# Reshaping a minibinder for dihydrofolate reductase

The target is dihydrofolate reductase.

Target sequence: MAKVIAGATVSLDGYCQDANGSSAALYADFEELTGSGYMQRVADETGAVLMGRRTFDGAEDPDDYADSYEFQAPIFVVTHRPPTVEPKRNERLWITFVPDVEDAVRQAVAAAGDRGVTFVGGADLFRQLLAGGLVDELAVDVMPVLLGGGVRLFDDGTAATLEKISVEEVGVRTCLRYRVVPATT

Starting binder: SEEQEKVVEELRKELREAFGKKDKKKIIEISKSYKKKAKKAGMSHEEALKQFAKFLFENLKKIMEKDKNFEHWIYFTRYLIREFLKSND

Co-folded model of the target and the binder:
């Protein structure tokens, strides 16, 4: 069964956006990251993509996903309000809008086959997935910056035991991979 | 060479304009046209990619400074680099 891998980029002090709502400081290394093999490995391991509606809306034209999205795989968008015009699809990428989080995860896992489900954002859905025990692995990239405020990736009520899978250095960022230990009695 | 310099300068101008309009379809067209023109002008694939990446990153940086929704532009840039690396028939 495919694993759900929740990815995020954060400051050293745990913020995914600064006080102005910007994540720009977390991508100061975009040239080095693009030139590395790291993002290609993420794309190769991705059998399906899971995202929230705000992340979906970040693409100004929804047809851009089929035309040029880096993860050419089925996409599942959690929302009760699907768009009125169906986004473009191709042989590898189609977009499914699913109102229920658990149903979206189930469909994404089924679509992923022997590869993983890559969760790409946003923070509210991330917290729902984690609280629901629907995240198998965390893939957190730490940028060497202190934002001192803004939007935290992890907020109140987020508690879990983690087992280290790997630590990789990709330029200036520290790429952490952890297994989320299931809550058991 | 002078012909290579003209191809690179054309690329710079076309990308700047298309990024300014946020026209991803046009940027894709520019990429494909440049790849062909650079080859015809005698540029190595490696040198052509270097100039392409340079101008992509310059324009992406401007977007990141002004637009909160820049992350999809980072993803788009990675897509363009991958497409450029594919063999050119």
């Amino acid at each position: 069964m495919a694993k759900v891998i929740a990815g995020a980029t954060v400051s050293l002090d745990g913020y995914c956006q600064d006080a102005n709502g910007s994540s720009a400081a977390l991508y100061a290394d975009f040239e080095e990251l693009t030139g590395s093999g790291y993002m290609q490995r993420v794309a190769d391991e991705t059998g399906a993509v899971l995202m929230g509606r705000r992340t979906f809306d970040g693409a100004e034209d929804p047809d851009d996903y089929a035309d040029s999205y880096e993860f050419q795989a089925p996409i599942f968008v959690v929302t009760h309000r699907p768009p009125t015009v169906e986004p473009k699809r191709n042989e590898r990428l189609w977009i499914t809008f699913v109102p229920d989080v658990e149903d979206a995860v189930r469909q994404a896992v089924a679509a992923a086959g022997d590869r993983g489900v890559t969760f790409v954002g946003g923070a509210d859905l991330f917290r729902q997935l984690l609280a629901g025990g629907l995240v198998d692995e965390l893939a957190v990239d730490v940028m060497p910056v202190l934002l001192g405020g803004g939007v935290r990736l992890f907020d109140d009520g987020t508690a879990a035991t983690l087992e280290k899978i790997s630590v990789e250095e990709v330029g200036v960022r520290t790429c952490l991979r952890y297994r989320v230990v299931p809550a058991t009695t | 060479s002078e012909e290579q310099e003209k191809v690179v300068e054309e690329l710079r101008k076309e990308l700047r304009e298309a990024f300014g309009k946020k026209d991803k379809k046009k940027i894709i067209e520019i990429s494909k046209s440049y790849k062909k023109k650079a080859k015809k002008a005698g540029m190595s694939h490696e040198e052509a990619l270097k100039q392409f990446a340079k101008f992509l990153f310059e324009n992406l940086k401007k977007i990141m400074e002004k637009d909160k929704n820049f992350e999809h532009w980072i993803y788009f840039t990675r897509y363009l680099i991958r497409e450029f690396l594919k063999s050119n028939d």

All structures and binding effects here are computed, not measured.

## 1. What does changing Met64 to Arg do?

Prediction: This replacement in the binder's third helix is predicted to weaken binding. Met64 lies against the target's Tyr27 and Phe30, whereas Arg touches Ala28 instead. A flexible, greasy side chain probably suits those aromatic rings better than a charged one.

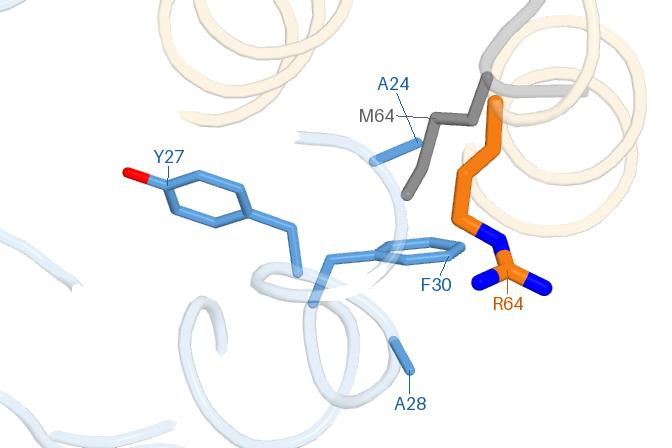
Binder Met64 to Arg, with the old side chain gray, the new one orange, and target Ala24, Tyr27, Ala28 and Phe30 blue. Each close-up shows one of several predicted models, with close polar atoms joined by dashes; the text goes by what most predictions agree on, which may be fewer bonds.

## 2. How does Lys24 to Gln fare?

Prediction: Predicted affinity rises, making this mutant the best design so far. In the binder's second helix, Lys24 forms a salt bridge with target Asp64. Gln still rests against Asp64 and adds a hydrogen bond to target Ser68, so a neutral amide may fit this polar spot better.

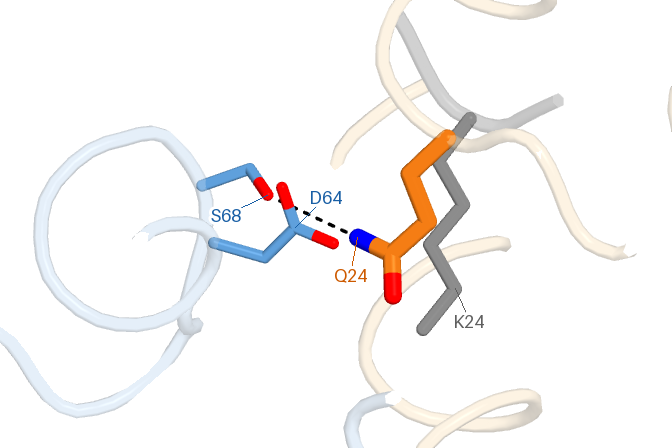
Binder Lys24 to Gln, with target Asp64 and Ser68.

## 3. What happens with Phe76 to Pro?

Prediction: The replacement is predicted to be harmful. Phe76, in the binder's fourth helix, leans on target Ser68, which Pro hardly reaches. Proline also lacks the backbone NH that helices rely on, so it may disturb neighboring interface residues.

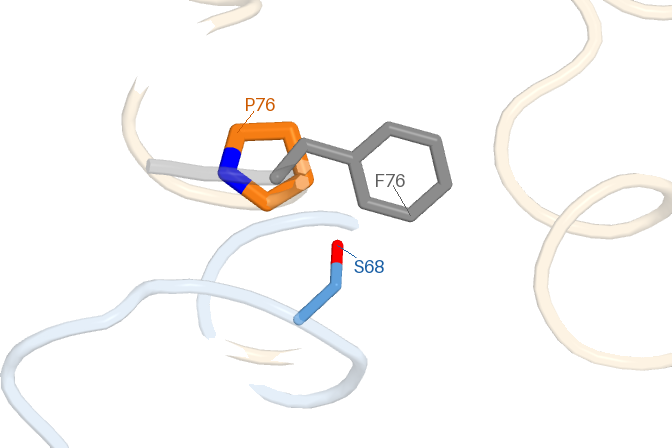
Binder Phe76 to Pro, with target Ser68.

## 4. What about Thr77 to Leu?

Prediction: Predicted affinity is about the same, and Thr stays. Thr77, in the binder's fourth helix, has no consistent partner, while Leu reaches target Phe30. The salt bridge from binder Lys22 to target Glu60 disappears, however, perhaps offsetting that hydrophobic gain.

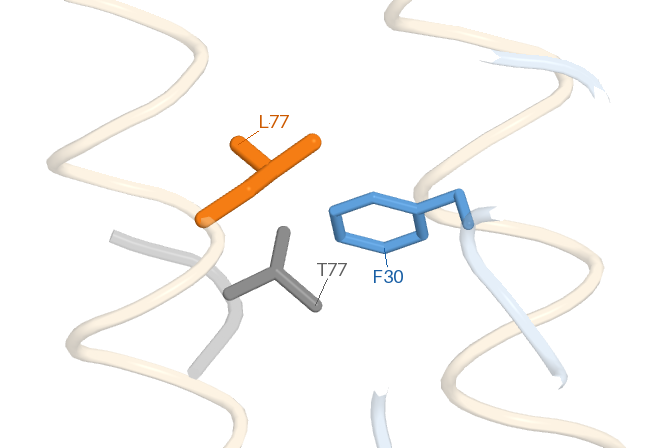
Binder Thr77 to Leu, with target Phe30.

## 5. How do Lys61 to Ile, Met64 to Phe and Asn69 to Trp combine?

Prediction: Together they are expected to reduce affinity. The binder shifts on the target. In its third helix, position 61 moves from target Phe30 to Ala24, and position 64 loses hold of target Tyr27 and Phe30. In the following loop, Trp69 lies against target Asp57 and Gly58, giving up Asn's hydrogen bond to the target's Arg54 backbone. No single replacement can be blamed.

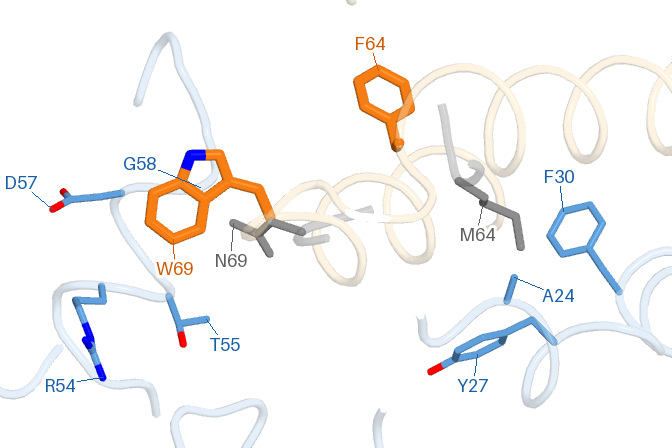
Binder Asn69 to Trp and Met64 to Phe, with target Tyr27, Phe30, Arg54, Asp57 and Gly58.

## 6. What does Asn69 to Ser do?

Prediction: This mutant is predicted to weaken binding. From its binder loop, Asn69 hydrogen-bonds to the backbone of target Arg54, but Ser only grazes Arg54 and Gly58. Although polar, Ser is probably too short to make that bond.

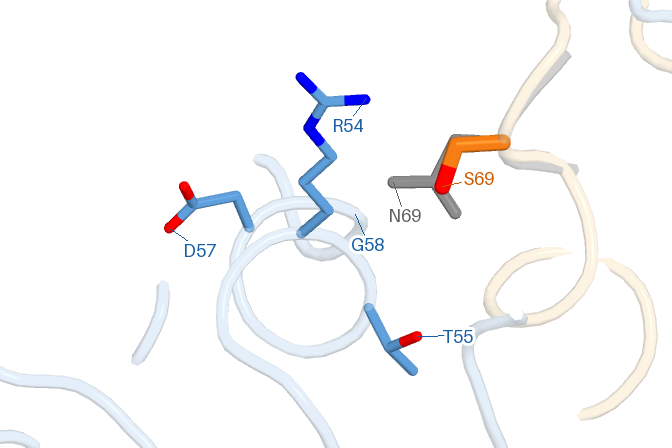
Binder Asn69 to Ser, with target Arg54 and Gly58.

## 7. What follows from Lys25 to His, Lys61 to Ile and Tyr75 to Ile?

Prediction: Predicted affinity falls sharply. The binder repositions, and its second helix loses Lys25's salt bridges to target Asp61, Asp64 and Asp67. Ile61 again trades target Phe30 for Ala24. In the fourth helix, Ile75 keeps target Phe71 but swaps Met39 and Glu70 for Tyr69 and Val120. Removing a positive charge beside an acidic patch is a plausible cost, though the effects cannot be separated.

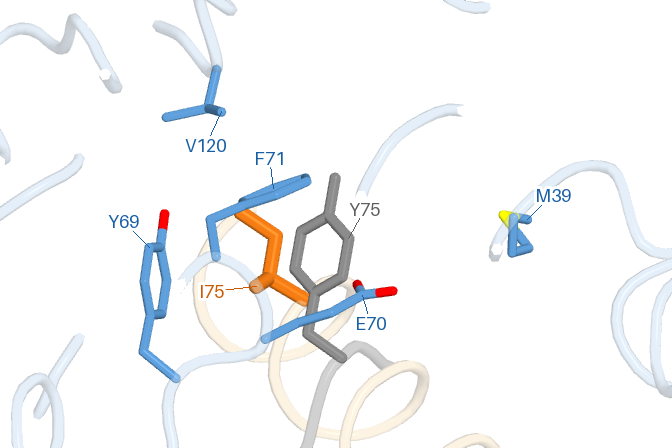
Binder Tyr75 to Ile, with target Met39, Tyr69, Glu70, Phe71 and Val120.

## 8. How does Tyr75 to Arg fare?

Prediction: It is expected to enhance affinity and becomes the best design so far. Binder Tyr75 touches target Met39, Glu70 and Phe71. Arg leaves Met39, keeps the others, reaches Tyr69 and Val120, and forms a salt bridge with Glu70. A long side chain spanning this partly aromatic, partly acidic site may matter as much as the charge.

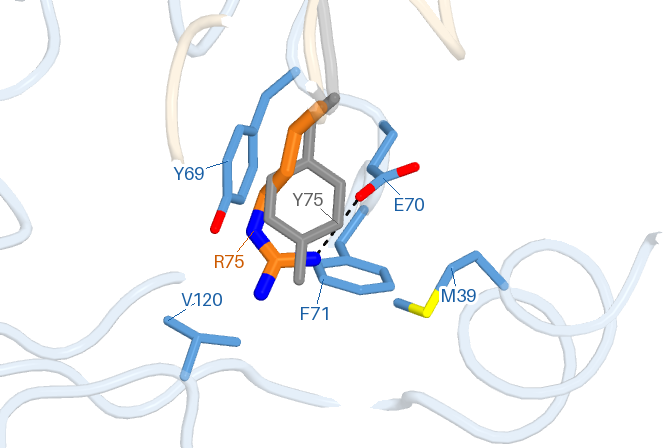
Binder Tyr75 to Arg, with target Met39, Tyr69, Glu70, Phe71 and Val120.

## 9. What happens with Lys68 to Pro?

Prediction: Predicted affinity falls. Lys68, in the loop before the binder's fourth helix, hydrogen-bonds to the backbone of target Asn20 and touches Gly21. Pro merely brushes target Gln17. Its ring cannot donate a hydrogen bond, which likely costs the loop an anchor.

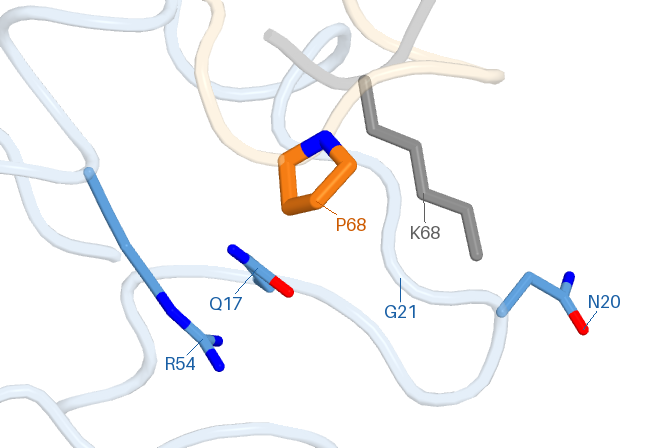
Binder Lys68 to Pro, with target Gln17, Asn20 and Gly21.

## 10. How do Phe57 to Trp, Phe70 to His and Arg78 to Phe combine?

Prediction: The combination is predicted to strengthen binding and is now the best design so far. The binder settles into a different position. In its third helix, Trp57 keeps target Phe30 and exchanges Glu31 and Thr34 for Ala24, Tyr27 and Ala28. In the loop, His70 gives up target Ala24 and Tyr27 but touches Ser22 and hydrogen-bonds to Ser23.

In the fourth helix, Phe78 loses Arg's salt bridge to target Glu70 and nestles among target Tyr27, Phe30, Tyr38, Met39 and Glu70. Matching rings to hydrophobic surface and a polar group to serines could explain the gain, but the credit belongs to the set.

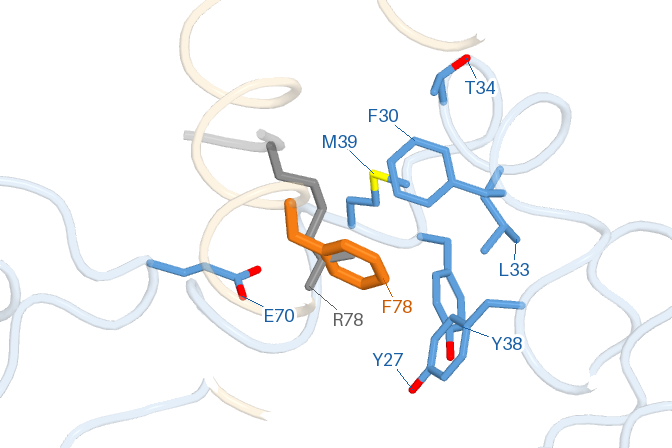
Binder Arg78 to Phe, with target Tyr27, Phe30, Tyr38, Met39 and Glu70.

## 11. What follows from Lys25 to Arg, Phe76 to Gln and Phe78 to Lys?

Prediction: This mutant is expected to reduce affinity greatly. Binder Arg25 loses the salt bridges to target Asp61 and Asp64 and sits near the like-charged target Lys88. Gln76 gains a hydrogen bond to target Ser68, but Lys78 abandons target Tyr27, Phe30 and Tyr38. Both lost charge pairing and lost aromatic packing may contribute.

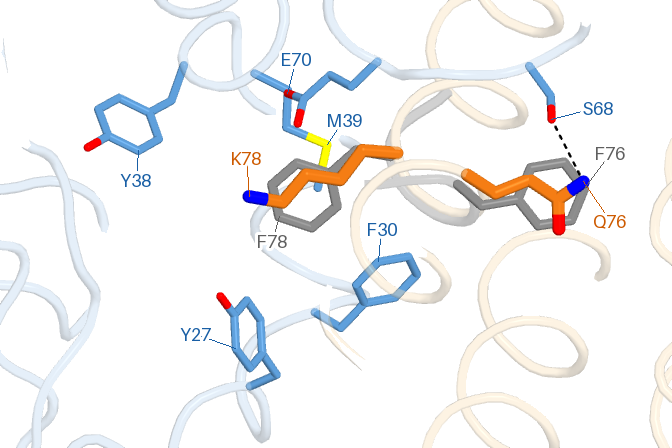
Binder Phe78 to Lys and Phe76 to Gln, with target Tyr27, Phe30, Tyr38 and Ser68.

## 12. What about Leu85 to Ala?

Prediction: The replacement is predicted to be harmless but is not carried forward. Near the end of the binder's fourth helix, Leu85 only skims target Thr34, and Ala makes no lasting contact. There seems to be little to lose here.

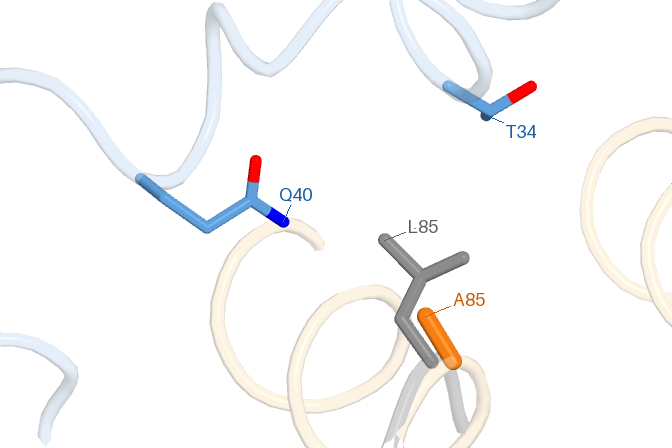
Binder Leu85 to Ala, with target Thr34 and Gln40.

## 13. What does Phe78 to Tyr do?

Prediction: Predicted affinity hardly moves, so Phe remains. Binder Tyr78 loses target Tyr27 but retains Phe30, Tyr38, Met39 and Glu70. The shared ring apparently does the work, with no evident benefit from the hydroxyl.

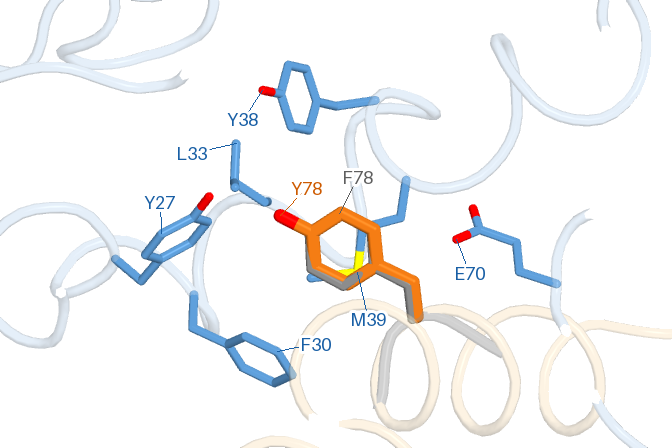
Binder Phe78 to Tyr, with target Tyr27, Phe30, Tyr38, Met39 and Glu70.

## 14. How do Lys54 to Tyr, His70 to Gln and Leu85 to Phe combine?

Prediction: They are predicted to be very harmful. In the binder's third helix, Tyr54 touches target Glu31 just as Lys does, while Phe85 finds no stable partner. Gln70 bonds to the backbone of target Gly21 and Ser23 but loses His's bond to the Ser23 side chain. Elsewhere, binder Lys22 loses its salt bridge to target Glu60. These modest changes do not clearly explain so large a drop.

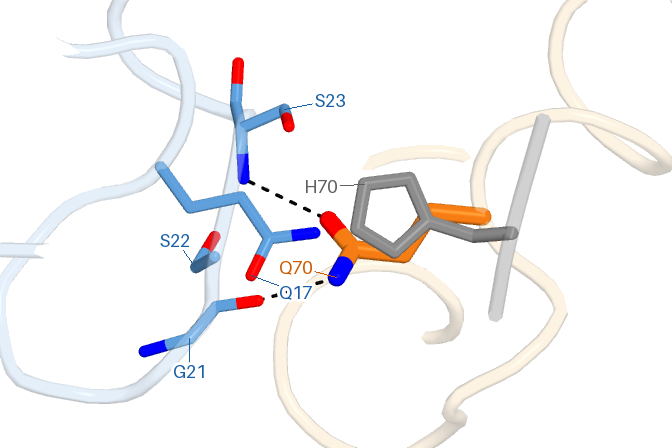
Binder His70 to Gln, with target Gly21, Ser22 and Ser23.

## 15. What happens with Arg75 to Trp?

Prediction: Affinity is expected to stay about level, and Arg is kept. Binder Trp75 cannot form the salt bridge to target Glu70, but lies against that residue, retains Tyr69 and Phe71, and adds Met39 and Val42. Broader packing may compensate for the missing charge.

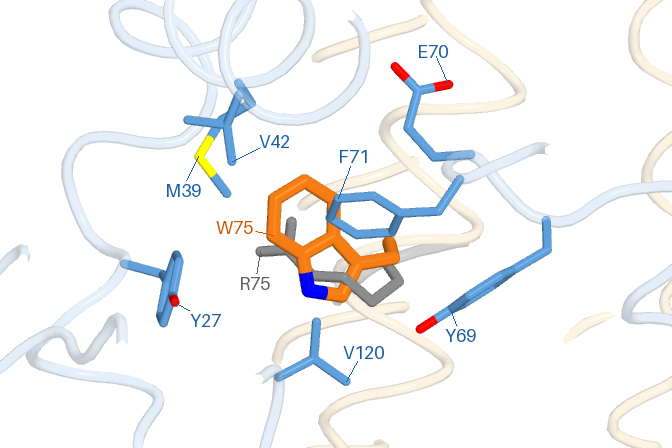
Binder Arg75 to Trp, with target Met39, Val42, Tyr69, Glu70 and Phe71.

## 16. How does Ile74 to Trp fare?

Prediction: It is predicted to weaken binding substantially. Ile74, in the binder's fourth helix, rests on target Tyr27, and Trp extends to Phe30, Leu33 and Met39 as well. Yet binder Met64 loses target Ser23, and binder Asn69 no longer nestles against target Arg54. The bulky ring may crowd the interface and displace its neighbors.

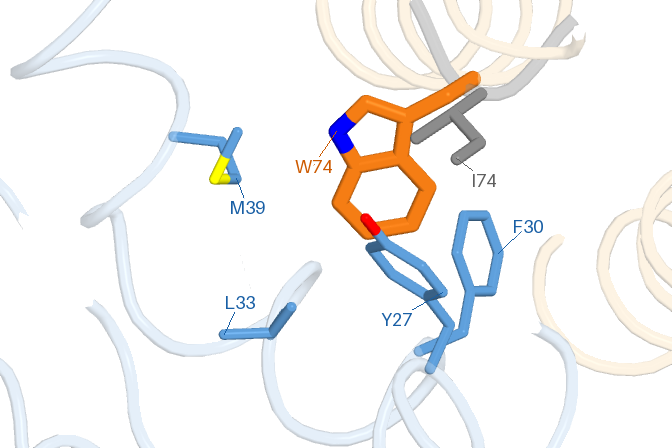
Binder Ile74 to Trp, with target Tyr27, Phe30, Leu33 and Met39.

## 17. What does Trp57 to Leu do?

Prediction: The replacement is expected to reduce affinity. Binder Leu57 keeps target Tyr27 and Phe30 but misses Ala24 and Ala28, and binder Leu60 also loses Phe30. Trp's broad ring probably covers this target helix more fully.

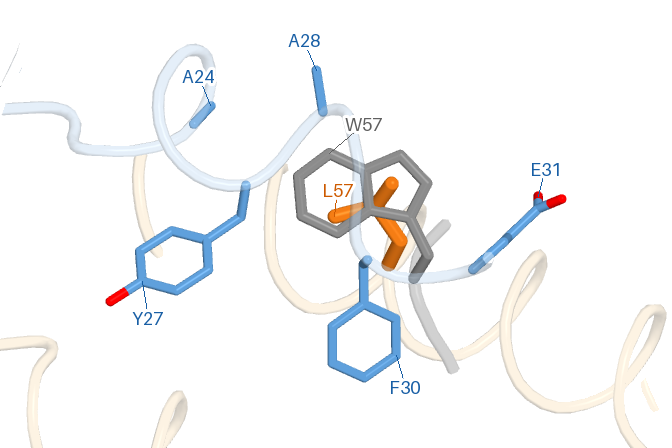
Binder Trp57 to Leu, with target Ala24, Tyr27, Ala28 and Phe30.

## What the predictions favor

The best design overall is mutant 10, with far higher predicted affinity than the start and a confidently modelled interface. It carries Lys24 to Gln, Phe57 to Trp, Phe70 to His, Tyr75 to Arg and Arg78 to Phe.

Final binder: SEEQEKVVEELRKELREAFGKKDQKKIIEISKSYKKKAKKAGMSHEEALKQFAKFLWENLKKIMEKDKNHEHWIRFTFYLIREFLKSND

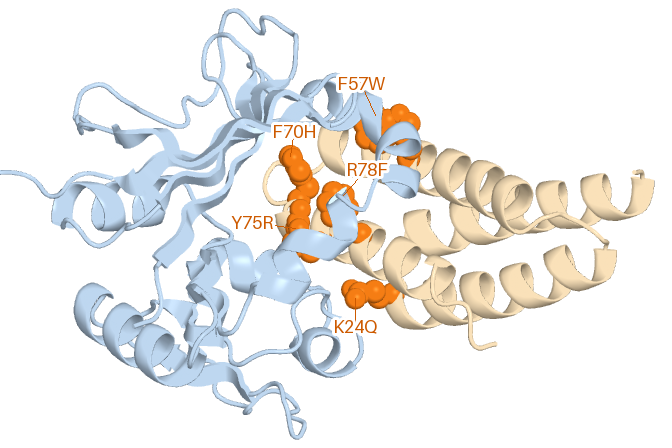
The final complex, with the target pale blue, the binder pale orange and side chains that differ from the start as orange spheres.

The predictions favor hydrophobic cover over the target's Tyr27, Phe30, Tyr38 and Met39. On the binder, that means Trp at 57, Phe or Tyr at 78, flexible Met at 64 and compact Ile at 74. Position 75 accepts Arg or Trp beside target Tyr69, Glu70 and Phe71.

Around this core, they favor polar binder residues: Gln24 at target Ser68, Asn69 at the target's Arg54 backbone and, less certainly because neither was changed alone, Lys25 by the target's acidic loop and His70 at target Ser23. Binder positions 77 and 85 tolerate the single replacements tried.

In the binder, the predictions argue against proline at 68 or 76, Arg at 64, smaller side chains at 57 or 69, and Trp at 74, where touching more of the target comes with weaker predicted binding.